# Design review: a helical minibinder against a PilZ domain-containing protein

The target is a PilZ domain-containing protein from Nitrospirota; PilZ domains are best known for binding cyclic di-GMP. The structures here are computed, and every effect on binding was read from a structure prediction model's view of the interface, not measured.

Target sequence: MSMRKKKRSFEDTRKWYRYQFFGNATVTAVKENVVFSTTIANISLSGIGLYSPVPIGTGKKVEIKVSFINRHGKVKEDVTTGVIDWQTKFKKNYLLGIIFDEELNTTNQPNLIEHLIWLINTYNWPQPYKDKRIATL

Starting design: QLSELEKLLADAADKAFLSKMSGGDFGKGVKDGIEFLDLVLKYLEEADPDSPYTKHVKQNLAYIKANPDNPVIQKIAESFLKVFGDN

Computed backbone of the complex, before any changes:
Amino acid sequence: MSMRKKKRSFEDTRKWYRYQFFGNATVTAVKENVVFSTTIANISLSGIGLYSPVPIGTGKKVEIKVSFINRHGKVKEDVTTGVIDWQTKFKKNYLLGIIFDEELNTTNQPNLIEHLIWLINTYNWPQPYKDKRIATL
Amino acid sequence: QLSELEKLLADAADKAFLSKMSGGDFGKGVKDGIEFLDLVLKYLEEADPDSPYTKHVKQNLAYIKANPDNPVIQKIAESFLKVFGDN
Repeated sequence: MSMRKKKRSFEDTRKWYRYQFFGNATVTAVKENVVFSTTIANISLSGIGLYSPVPIGTGKKVEIKVSFINRHGKVKEDVTTGVIDWQTKFKKNYLLGIIFDEELNTTNQPNLIEHLIWLINTYNWPQPYKDKRIATL
Repeated sequence: QLSELEKLLADAADKAFLSKMSGGDFGKGVKDGIEFLDLVLKYLEEADPDSPYTKHVKQNLAYIKANPDNPVIQKIAESFLKVFGDN
């Protein structure tokens, strides 16, 4: 009982659930002089997976404008920043894993958080933190 | 690094290409993106009709068809085709 509680809690505190997400991202890597729009693969509170027509490079900084259709059929957008954590070949493109500089939150990404809450509740998806003692949405 | 969802999407996209009468060649506009998404949705529904992702795509496709002149909606449809529409 105590071993299960202790080990499982600590193993799960550093993982976020990644959600299937249908939407577009405009990616800007200013220092690399790269701007493109693409399809989002997945999103979590800590990062985003998206496709890229060009390799950007691990460690490079990006700005990401996320655009999506909300539960009312209206286009919403939010902006965040992050760093390329990894990239891999996917068809004729690349799949990029990006870690956000700051966790997504209601102050800076209110539309995206509202949409994620709706998706989680509508489709009974897991809460964003695997250890519910940290937070729930 | 490819999740089960990404494999499912790639498989559905390949089936959409194989089912296209013109040998898998799609245009690059919003109408072509909608056509591609219709086919992808068909194969997603065949593979897993109750999947939350399949339901989410279906709802979004309905919104896309209802408002095809919105530039962001055009980007959503067009970029999906660009990413998945050719191997």

The starting design was a small helical protein. Its N-terminal loop and helix 1 lay along one edge of the site, where Leu2 met the target's Phe90, Glu6 hydrogen-bonded to Asn42, and Asp14 formed a salt bridge with Lys91. Helix 3 sat over the target's Phe22, Leu119 and Tyr123, mainly through His56, while Tyr63 reached Ile69 and Gly73. Helix 4 lay across the target's strands: Ile76 and Phe80 covered Phe22, Ser79 hydrogen-bonded to Asn24 and Thr39, and Val83 and Phe84 met Tyr51. Each trial below was built on the best design so far.

1. Trial 1. The complex formed by the target and the binder bearing Lys75Tyr/Ile76Glu/Val83Ala was likely much looser than with the best design so far, which was kept. All three sit on helix 4. Lys75 had grazed the target's Asn24, Thr26 and Ser37, Ile76 had nestled against Phe22 and Ile69, and Val83 had met Tyr51. The variant had no dependable modelled pose, so its new contacts cannot be read. A likely factor is the charge of Glu76 in a greasy spot.

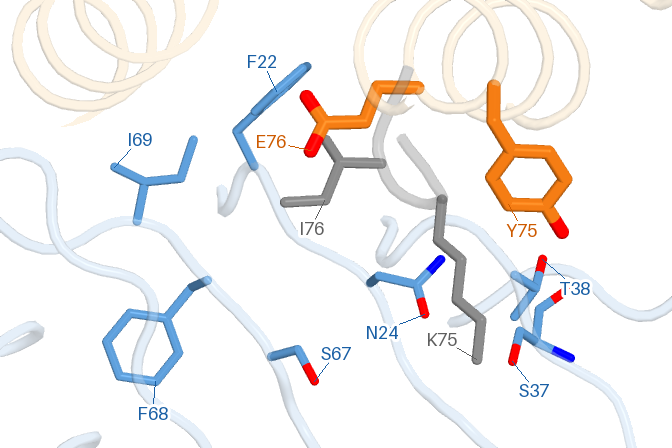
Ile76Glu and Lys75Tyr, laid onto the earlier design's pose, near the target's Phe22, Asn24 and Ile69; old side chains are gray, new ones orange and target residues blue. The close-ups each come from a single predicted structure, whose polar contacts are dashed; the description keeps to bonds found in a majority of the models.

2. Trial 2. Assessed Lys75Leu/Ser79Gln/Val83Ser; the binder was predicted to underperform the best design so far by a wide margin, and was dropped. Ser79 had hydrogen-bonded to the target's Asn24 and Thr39 and rested on Thr38, with Val83 against Tyr51. Again the modelled pose was too uncertain to show what replaced these contacts. The longer Gln79 may have been too large for a place that a small serine filled.

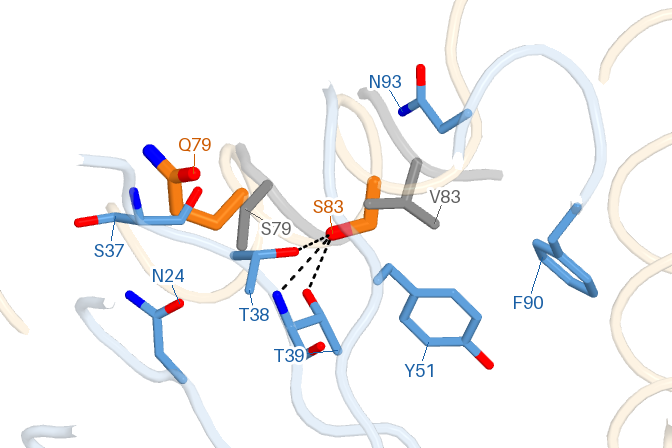
Val83Ser and Ser79Gln, with the target's Asn24, Thr38, Thr39 and Tyr51.

3. Trial 3. Binding to the target after Gln59Asp/Tyr63Arg: predicted to be reduced, tentatively; the best design so far stood. On helix 3, Asp59 gained a hydrogen bond to the target's Tyr123, which Gln59 had only brushed. Arg63 kept Ile69 but lost Gly73 and the side-chain hydrogen bond to the backbone of Arg71. The loss of tyrosine's aromatic ring at 63 probably outweighed the gain at 59.

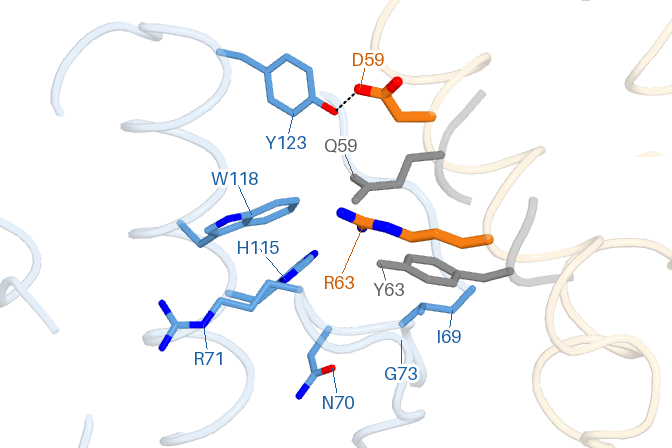
Tyr63Arg and Gln59Asp, with the target's Ile69, Arg71, Gly73 and Tyr123.

4. Trial 4. It was the Leu2Met/Asp14Gly variant whose binding to the target was assessed here, and that binding was predicted to be weaker than that of the best design so far, which was retained. Met2 still covered the target's Phe90, one greasy side chain standing in for another. Gly14 had no side chain to pair with Lys91, and Glu6 lost its hydrogen bond to Asn42. The missing negative charge at 14 is the likelier cause, though the pair was not separated.

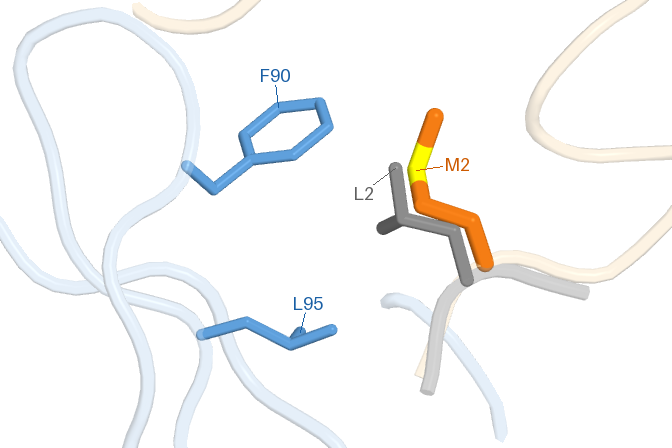
Leu2Met, beside the target's Phe90 and Leu95.

5. Trial 5. Predicted affinity after Leu2Lys/Asp14His stood far below that of the best design so far, which remained the base. Lys2 gave up the target's Phe90 and only skimmed Asn42 and Leu95, while His14 made no steady contact in place of the salt bridge with Lys91. Small gains by Val57 on Phe22 and Phe80 on Thr39 did not compensate. A charged lysine is probably a poor substitute for leucine beside an aromatic ring.

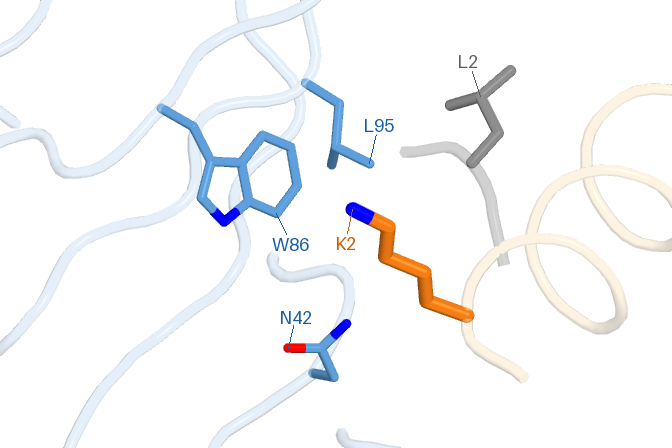
Leu2Lys, with the old binder laid onto the new pose, near the target's Asn42, Trp86 and Leu95.

6. Trial 6. The complex formed by the target and the binder bearing Ala10Val/His56Tyr was likely tighter than with the best design so far, and this variant became the new best. On helix 1, Val10 reached the target's Phe90, where Ala10 had touched nothing steadily. On helix 3, Tyr56 kept Phe22, Leu119 and Tyr123, added Phe21, and hydrogen-bonded to His115 and to the backbone of Phe22. Leu5 also met Trp125 and Pro126. Tyrosine probably suits this spot because it offers both a ring and a polar hydroxyl.

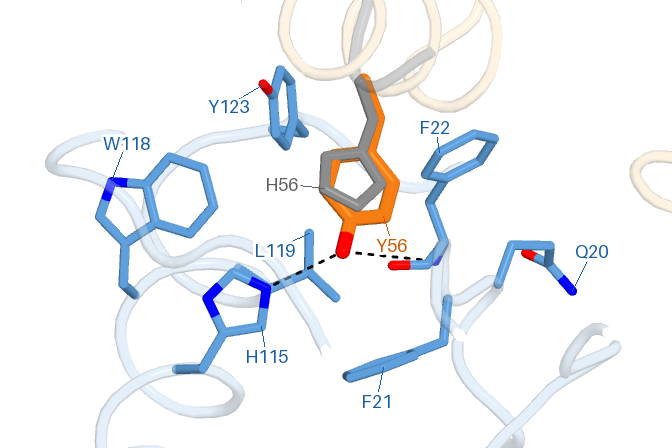
His56Tyr, among the target's Phe21, Phe22, His115, Leu119 and Tyr123.

7. Trial 7. Assessed Leu5Ala/Tyr56Lys; the binder was predicted to underperform the best design so far by a wide margin, and was not carried forward. Leu5 had rested on the target's Gln20, Trp125 and Pro126, and Tyr56 had held the aromatic cluster described above. No trustworthy pose emerged for the variant. Both mutations removed greasy surface, and Lys56 also put a charge among aromatic residues, a plausible but unseparated cause.

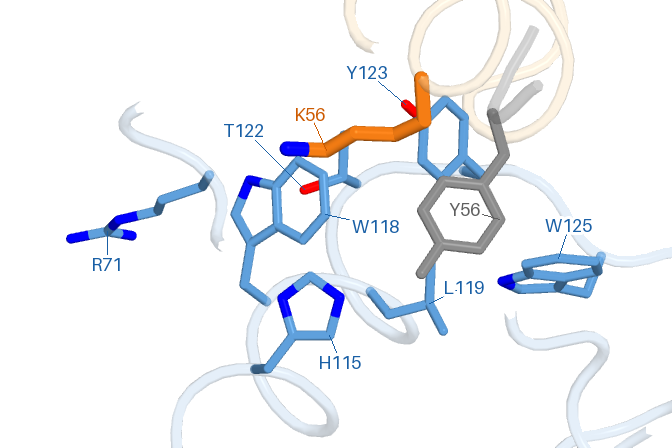
Tyr56Lys, laid onto the earlier design's pose, near the target's His115, Trp118, Leu119 and Tyr123.

8. Trial 8. Binding to the target after Val10Tyr/Asp14Gln: predicted to be reduced, tentatively, so the best design so far was unchanged. Tyr10 kept the target's Phe90 and added contact and a hydrogen bond with Tyr51. Gln14, however, lost the salt bridge with Lys91. Ser3 also lost its hydrogen bond to Gln20, and Leu5 let go of Trp125 and Pro126. Neutral glutamine cannot replace aspartate's charge, which may explain part of the loss.

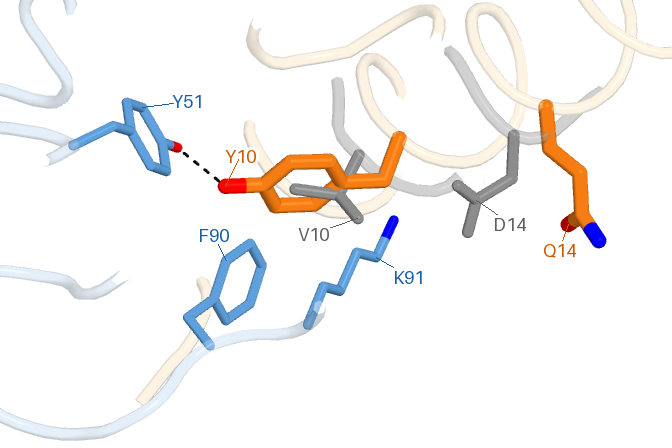
Val10Tyr and Asp14Gln, with the target's Tyr51, Phe90 and Lys91.

9. Trial 9. It was the Glu6Asp/Tyr63Ala/Phe80Val variant whose binding to the target was assessed here, and that binding was predicted to be far weaker than that of the best design so far, which was kept. Asp6 exchanged its hydrogen bond to the target's Asn42 for one to Gln20. Ala63 kept only Ile69, losing His72, Gly73 and the bond to the backbone of Arg71. Val80 lost Phe22 and merely skimmed Thr39. Lost side-chain bulk at 63 and 80 is the likely common thread.

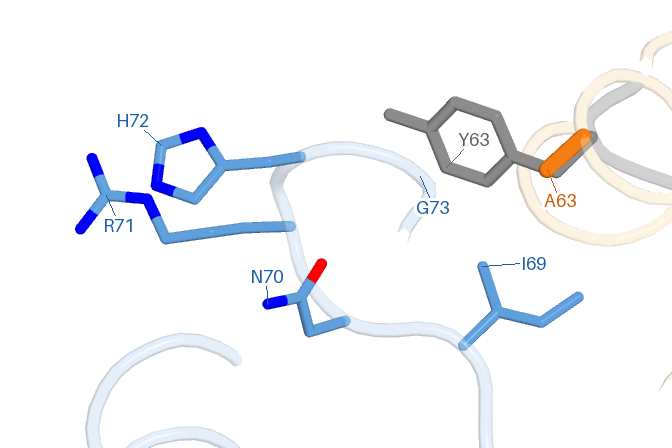
Tyr63Ala, with the target's Ile69, Arg71, His72 and Gly73.

10. Trial 10. Predicted affinity after Gln1Glu/Phe17Ile/Tyr56Lys stood far below that of the best design so far, which held its place. Gln1 had leaned on the target's Trp86, and Phe17 had made no steady contact. Tyr56 had the most to lose: Phe21, Phe22, Leu119, Tyr123 and its hydrogen bonds. The variant's pose was too unsure to interpret. As in trial 7, a charged lysine replaced an aromatic ring at 56, which probably contributed.

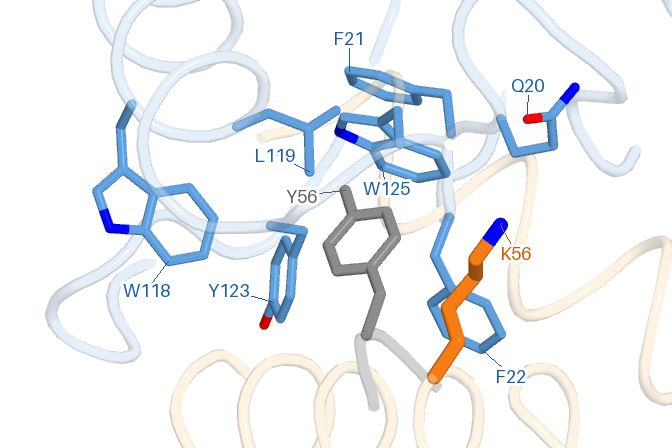
Tyr56Lys, laid onto the earlier design's pose, near the target's Phe21, Phe22, Leu119 and Tyr123.

11. Trial 11. The complex formed by the target and the binder bearing Leu5Met/Phe84His was likely tighter than with the best design so far, and it became the new best. Met5 stayed on the target's Gln20 and gained a backbone hydrogen bond to it, but left Trp125 and Pro126. His84 kept Tyr51 and lost Phe90. Ile76 newly reached Gly23 and Phe68, while Ser79 and Phe80 lost hydrogen bonds to Thr39. These mixed changes do not clearly explain the gain.

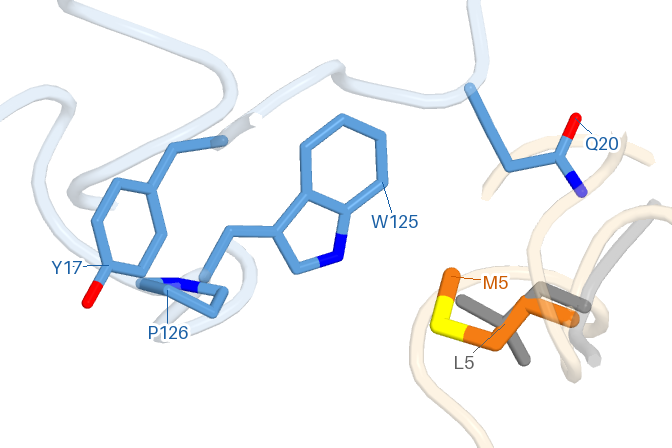
Leu5Met, near the target's Gln20, Trp125 and Pro126.

12. Trial 12. Assessed Phe17Lys/Gln59Phe/Tyr63His; the binder was predicted to outperform the best design so far, and replaced it. Phe59 settled against the target's Asn70, Arg71 and Trp118, where Gln59 had only brushed Tyr123. His63 kept Ile69 and Gly73 but gave up His72 and the bond to the backbone of Arg71. Lys17 came near Lys91, a like charge that looks unhelpful. The new aromatic surface at 59 is the likeliest source of the gain.

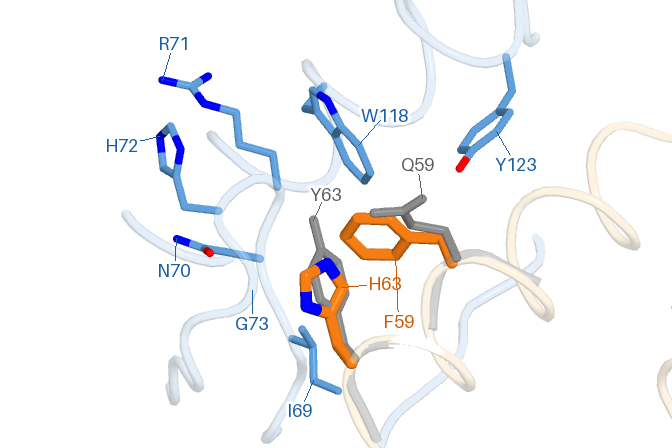
Tyr63His and Gln59Phe, with the target's Ile69, Arg71, Gly73 and Trp118.

13. Trial 13. Binding to the target after Lys55Tyr/Ile76Val/Phe80Tyr: predicted to be greatly reduced, tentatively; the best design so far stayed in place. Tyr55 still met the target's Tyr123, and Tyr80 kept Phe22 while adding Thr39. Val76 kept Phe22 but lost Phe68, Ser79 lost its hydrogen bond to the backbone of Thr38, and Val83 lost Thr39. Valine's smaller size may account for the lost contact at 76, but not for the whole drop.

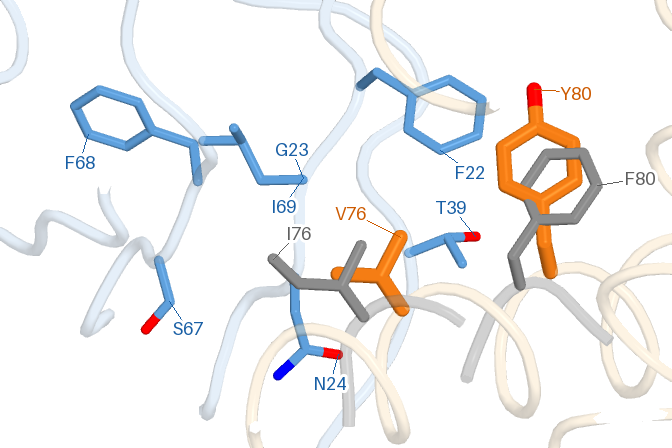
Ile76Val and Phe80Tyr, with the target's Phe22, Thr39 and Phe68.

14. Trial 14. It was the Asn60Tyr/Ser79Thr variant whose binding to the target was assessed here, and that binding was predicted to be far weaker than that of the best design so far, which was retained. Tyr60 looked busier than Asn60, touching the target's Phe22 and Ile69 and hydrogen-bonding to the backbone of both. Thr79 kept Asn24 but lost the bond to the backbone of Thr38. Tyr56 lost His115, and Ile64 lost Phe22. The added bulk may have disturbed these neighbors, but the contacts do not explain so large a drop.

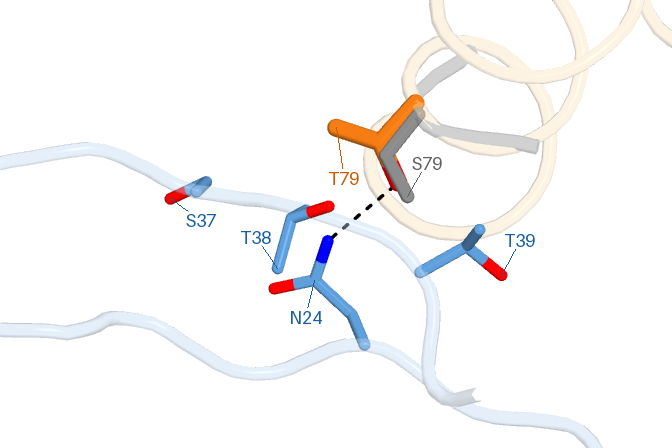
Ser79Thr, with the target's Asn24, Ser37, Thr38 and Thr39.

15. Trial 15. Predicted affinity after Gln1Glu/Phe80Tyr stood below that of the best design so far, which was kept. Glu1 only skimmed the target's Trp86, where Gln1 had rested. Tyr80 held Phe22, added Thr39 and formed a backbone hydrogen bond to it, yet Ser79 again lost its bond to the backbone of Thr38. That lost polar contact is one possible reason.

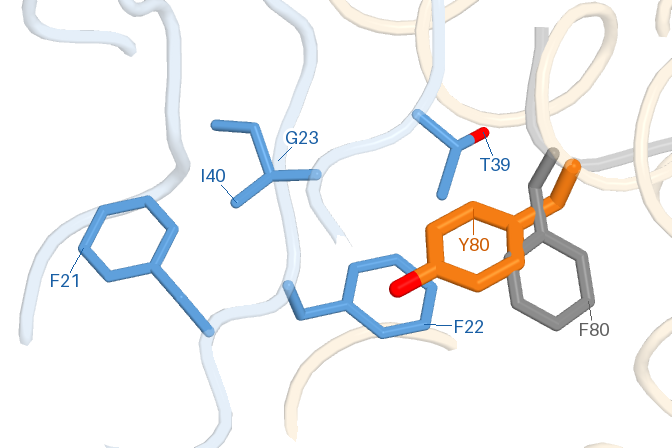
Phe80Tyr, with the target's Phe22, Gly23 and Thr39.

16. Trial 16. The complex formed by the target and the binder bearing Phe59Asn/Ile76Phe was likely much looser than with the best design so far, which was unchanged. Asn59 only brushed the target's Trp118 and Tyr123, losing Asn70 and Arg71. Phe76 spread over more of the target, including Phe22, Gly23, Phe68 and Val75. Elsewhere, Gln1 lost Trp86, Tyr56 lost His115 and Ile73 lost Ile69. Small, polar asparagine probably could not replace the ring at 59.

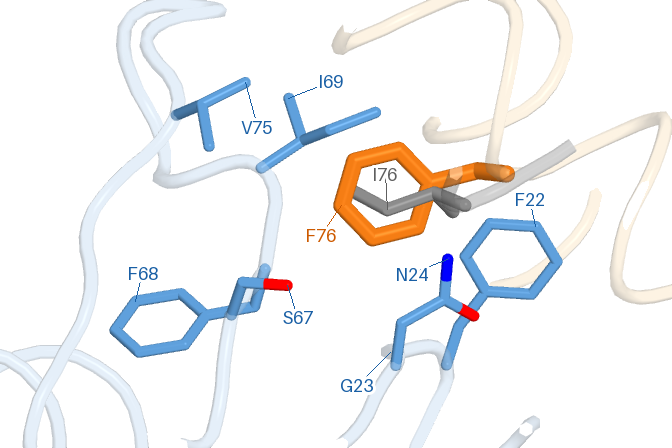
Ile76Phe, with the target's Phe22, Gly23, Phe68 and Val75.

17. Trial 17. Assessed Leu2Phe/Asn67Glu; the binder was predicted to perform like the best design so far, which was not replaced. Phe2 covered the target's Phe90 and Leu95 just as Leu2 had, and Glu67 lost only a glancing touch on Gly73. Glu6 gained Gln20 and Lys75 a backbone hydrogen bond to Asn24, while Gln1 lost Trp86. Exchanging one greasy side chain for another probably explains the small effect at 2.

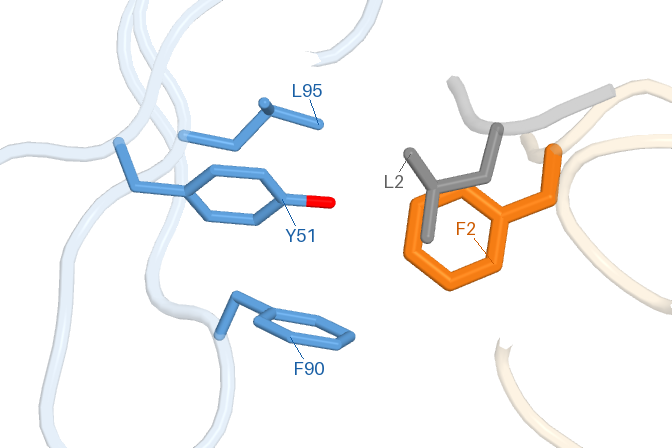
Leu2Phe, beside the target's Tyr51, Phe90 and Leu95.

The overall best was the design from trial 12, predicted to bind far better than the start, with a confidently modelled interface. It carries Leu5Met, Ala10Val, Phe17Lys, His56Tyr, Gln59Phe, Tyr63His and Phe84His.

Final design: QLSEMEKLLVDAADKAKLSKMSGGDFGKGVKDGIEFLDLVLKYLEEADPDSPYTKYVKFNLAHIKANPDNPVIQKIAESFLKVHGDN

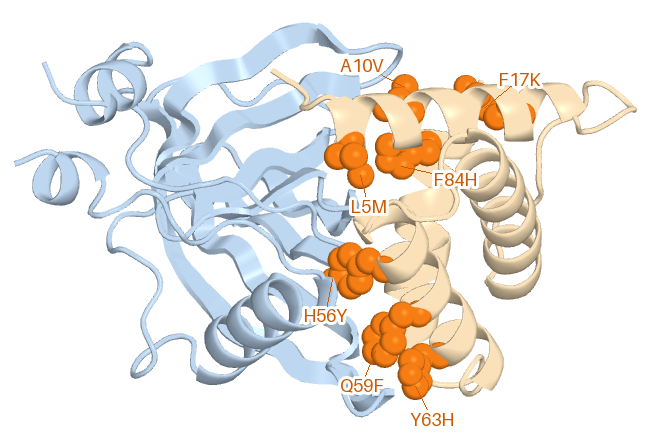
The whole final complex, with the target pale blue, the binder pale orange and the side chains that differ from the start as orange spheres.

What this target wants from a binder, as far as the predictions favor anything, is an aromatic helix 3. Position 56 is best as tyrosine, over Phe22, Leu119 and Tyr123; lysine there fell far short in both its trials. Position 59 favors phenylalanine beside Trp118, and position 63 favors a ring, tyrosine or histidine, over arginine or alanine.

At the N-terminal edge, position 2 should be greasy to cover Phe90: leucine, methionine and phenylalanine all did so, and lysine did not. Position 14 should stay aspartate, opposite Lys91, since every replacement accompanied a loss. Valine at 10 came in with a gain.

On helix 4, the predictions favor isoleucine at 76, serine at 79 and phenylalanine at 80. Smaller, larger or charged side chains at 76, bulkier ones at 79, and valine or tyrosine at 80 all appeared in losing variants. Extra contacts alone were no guide, as Tyr60 and Phe76 showed.

Nearly all of this rests on mutations made together, so single changes at 14, 59, 76 and 79 would be the most useful next checks. Lys17, close to Lys91, is the accepted change most worth revisiting.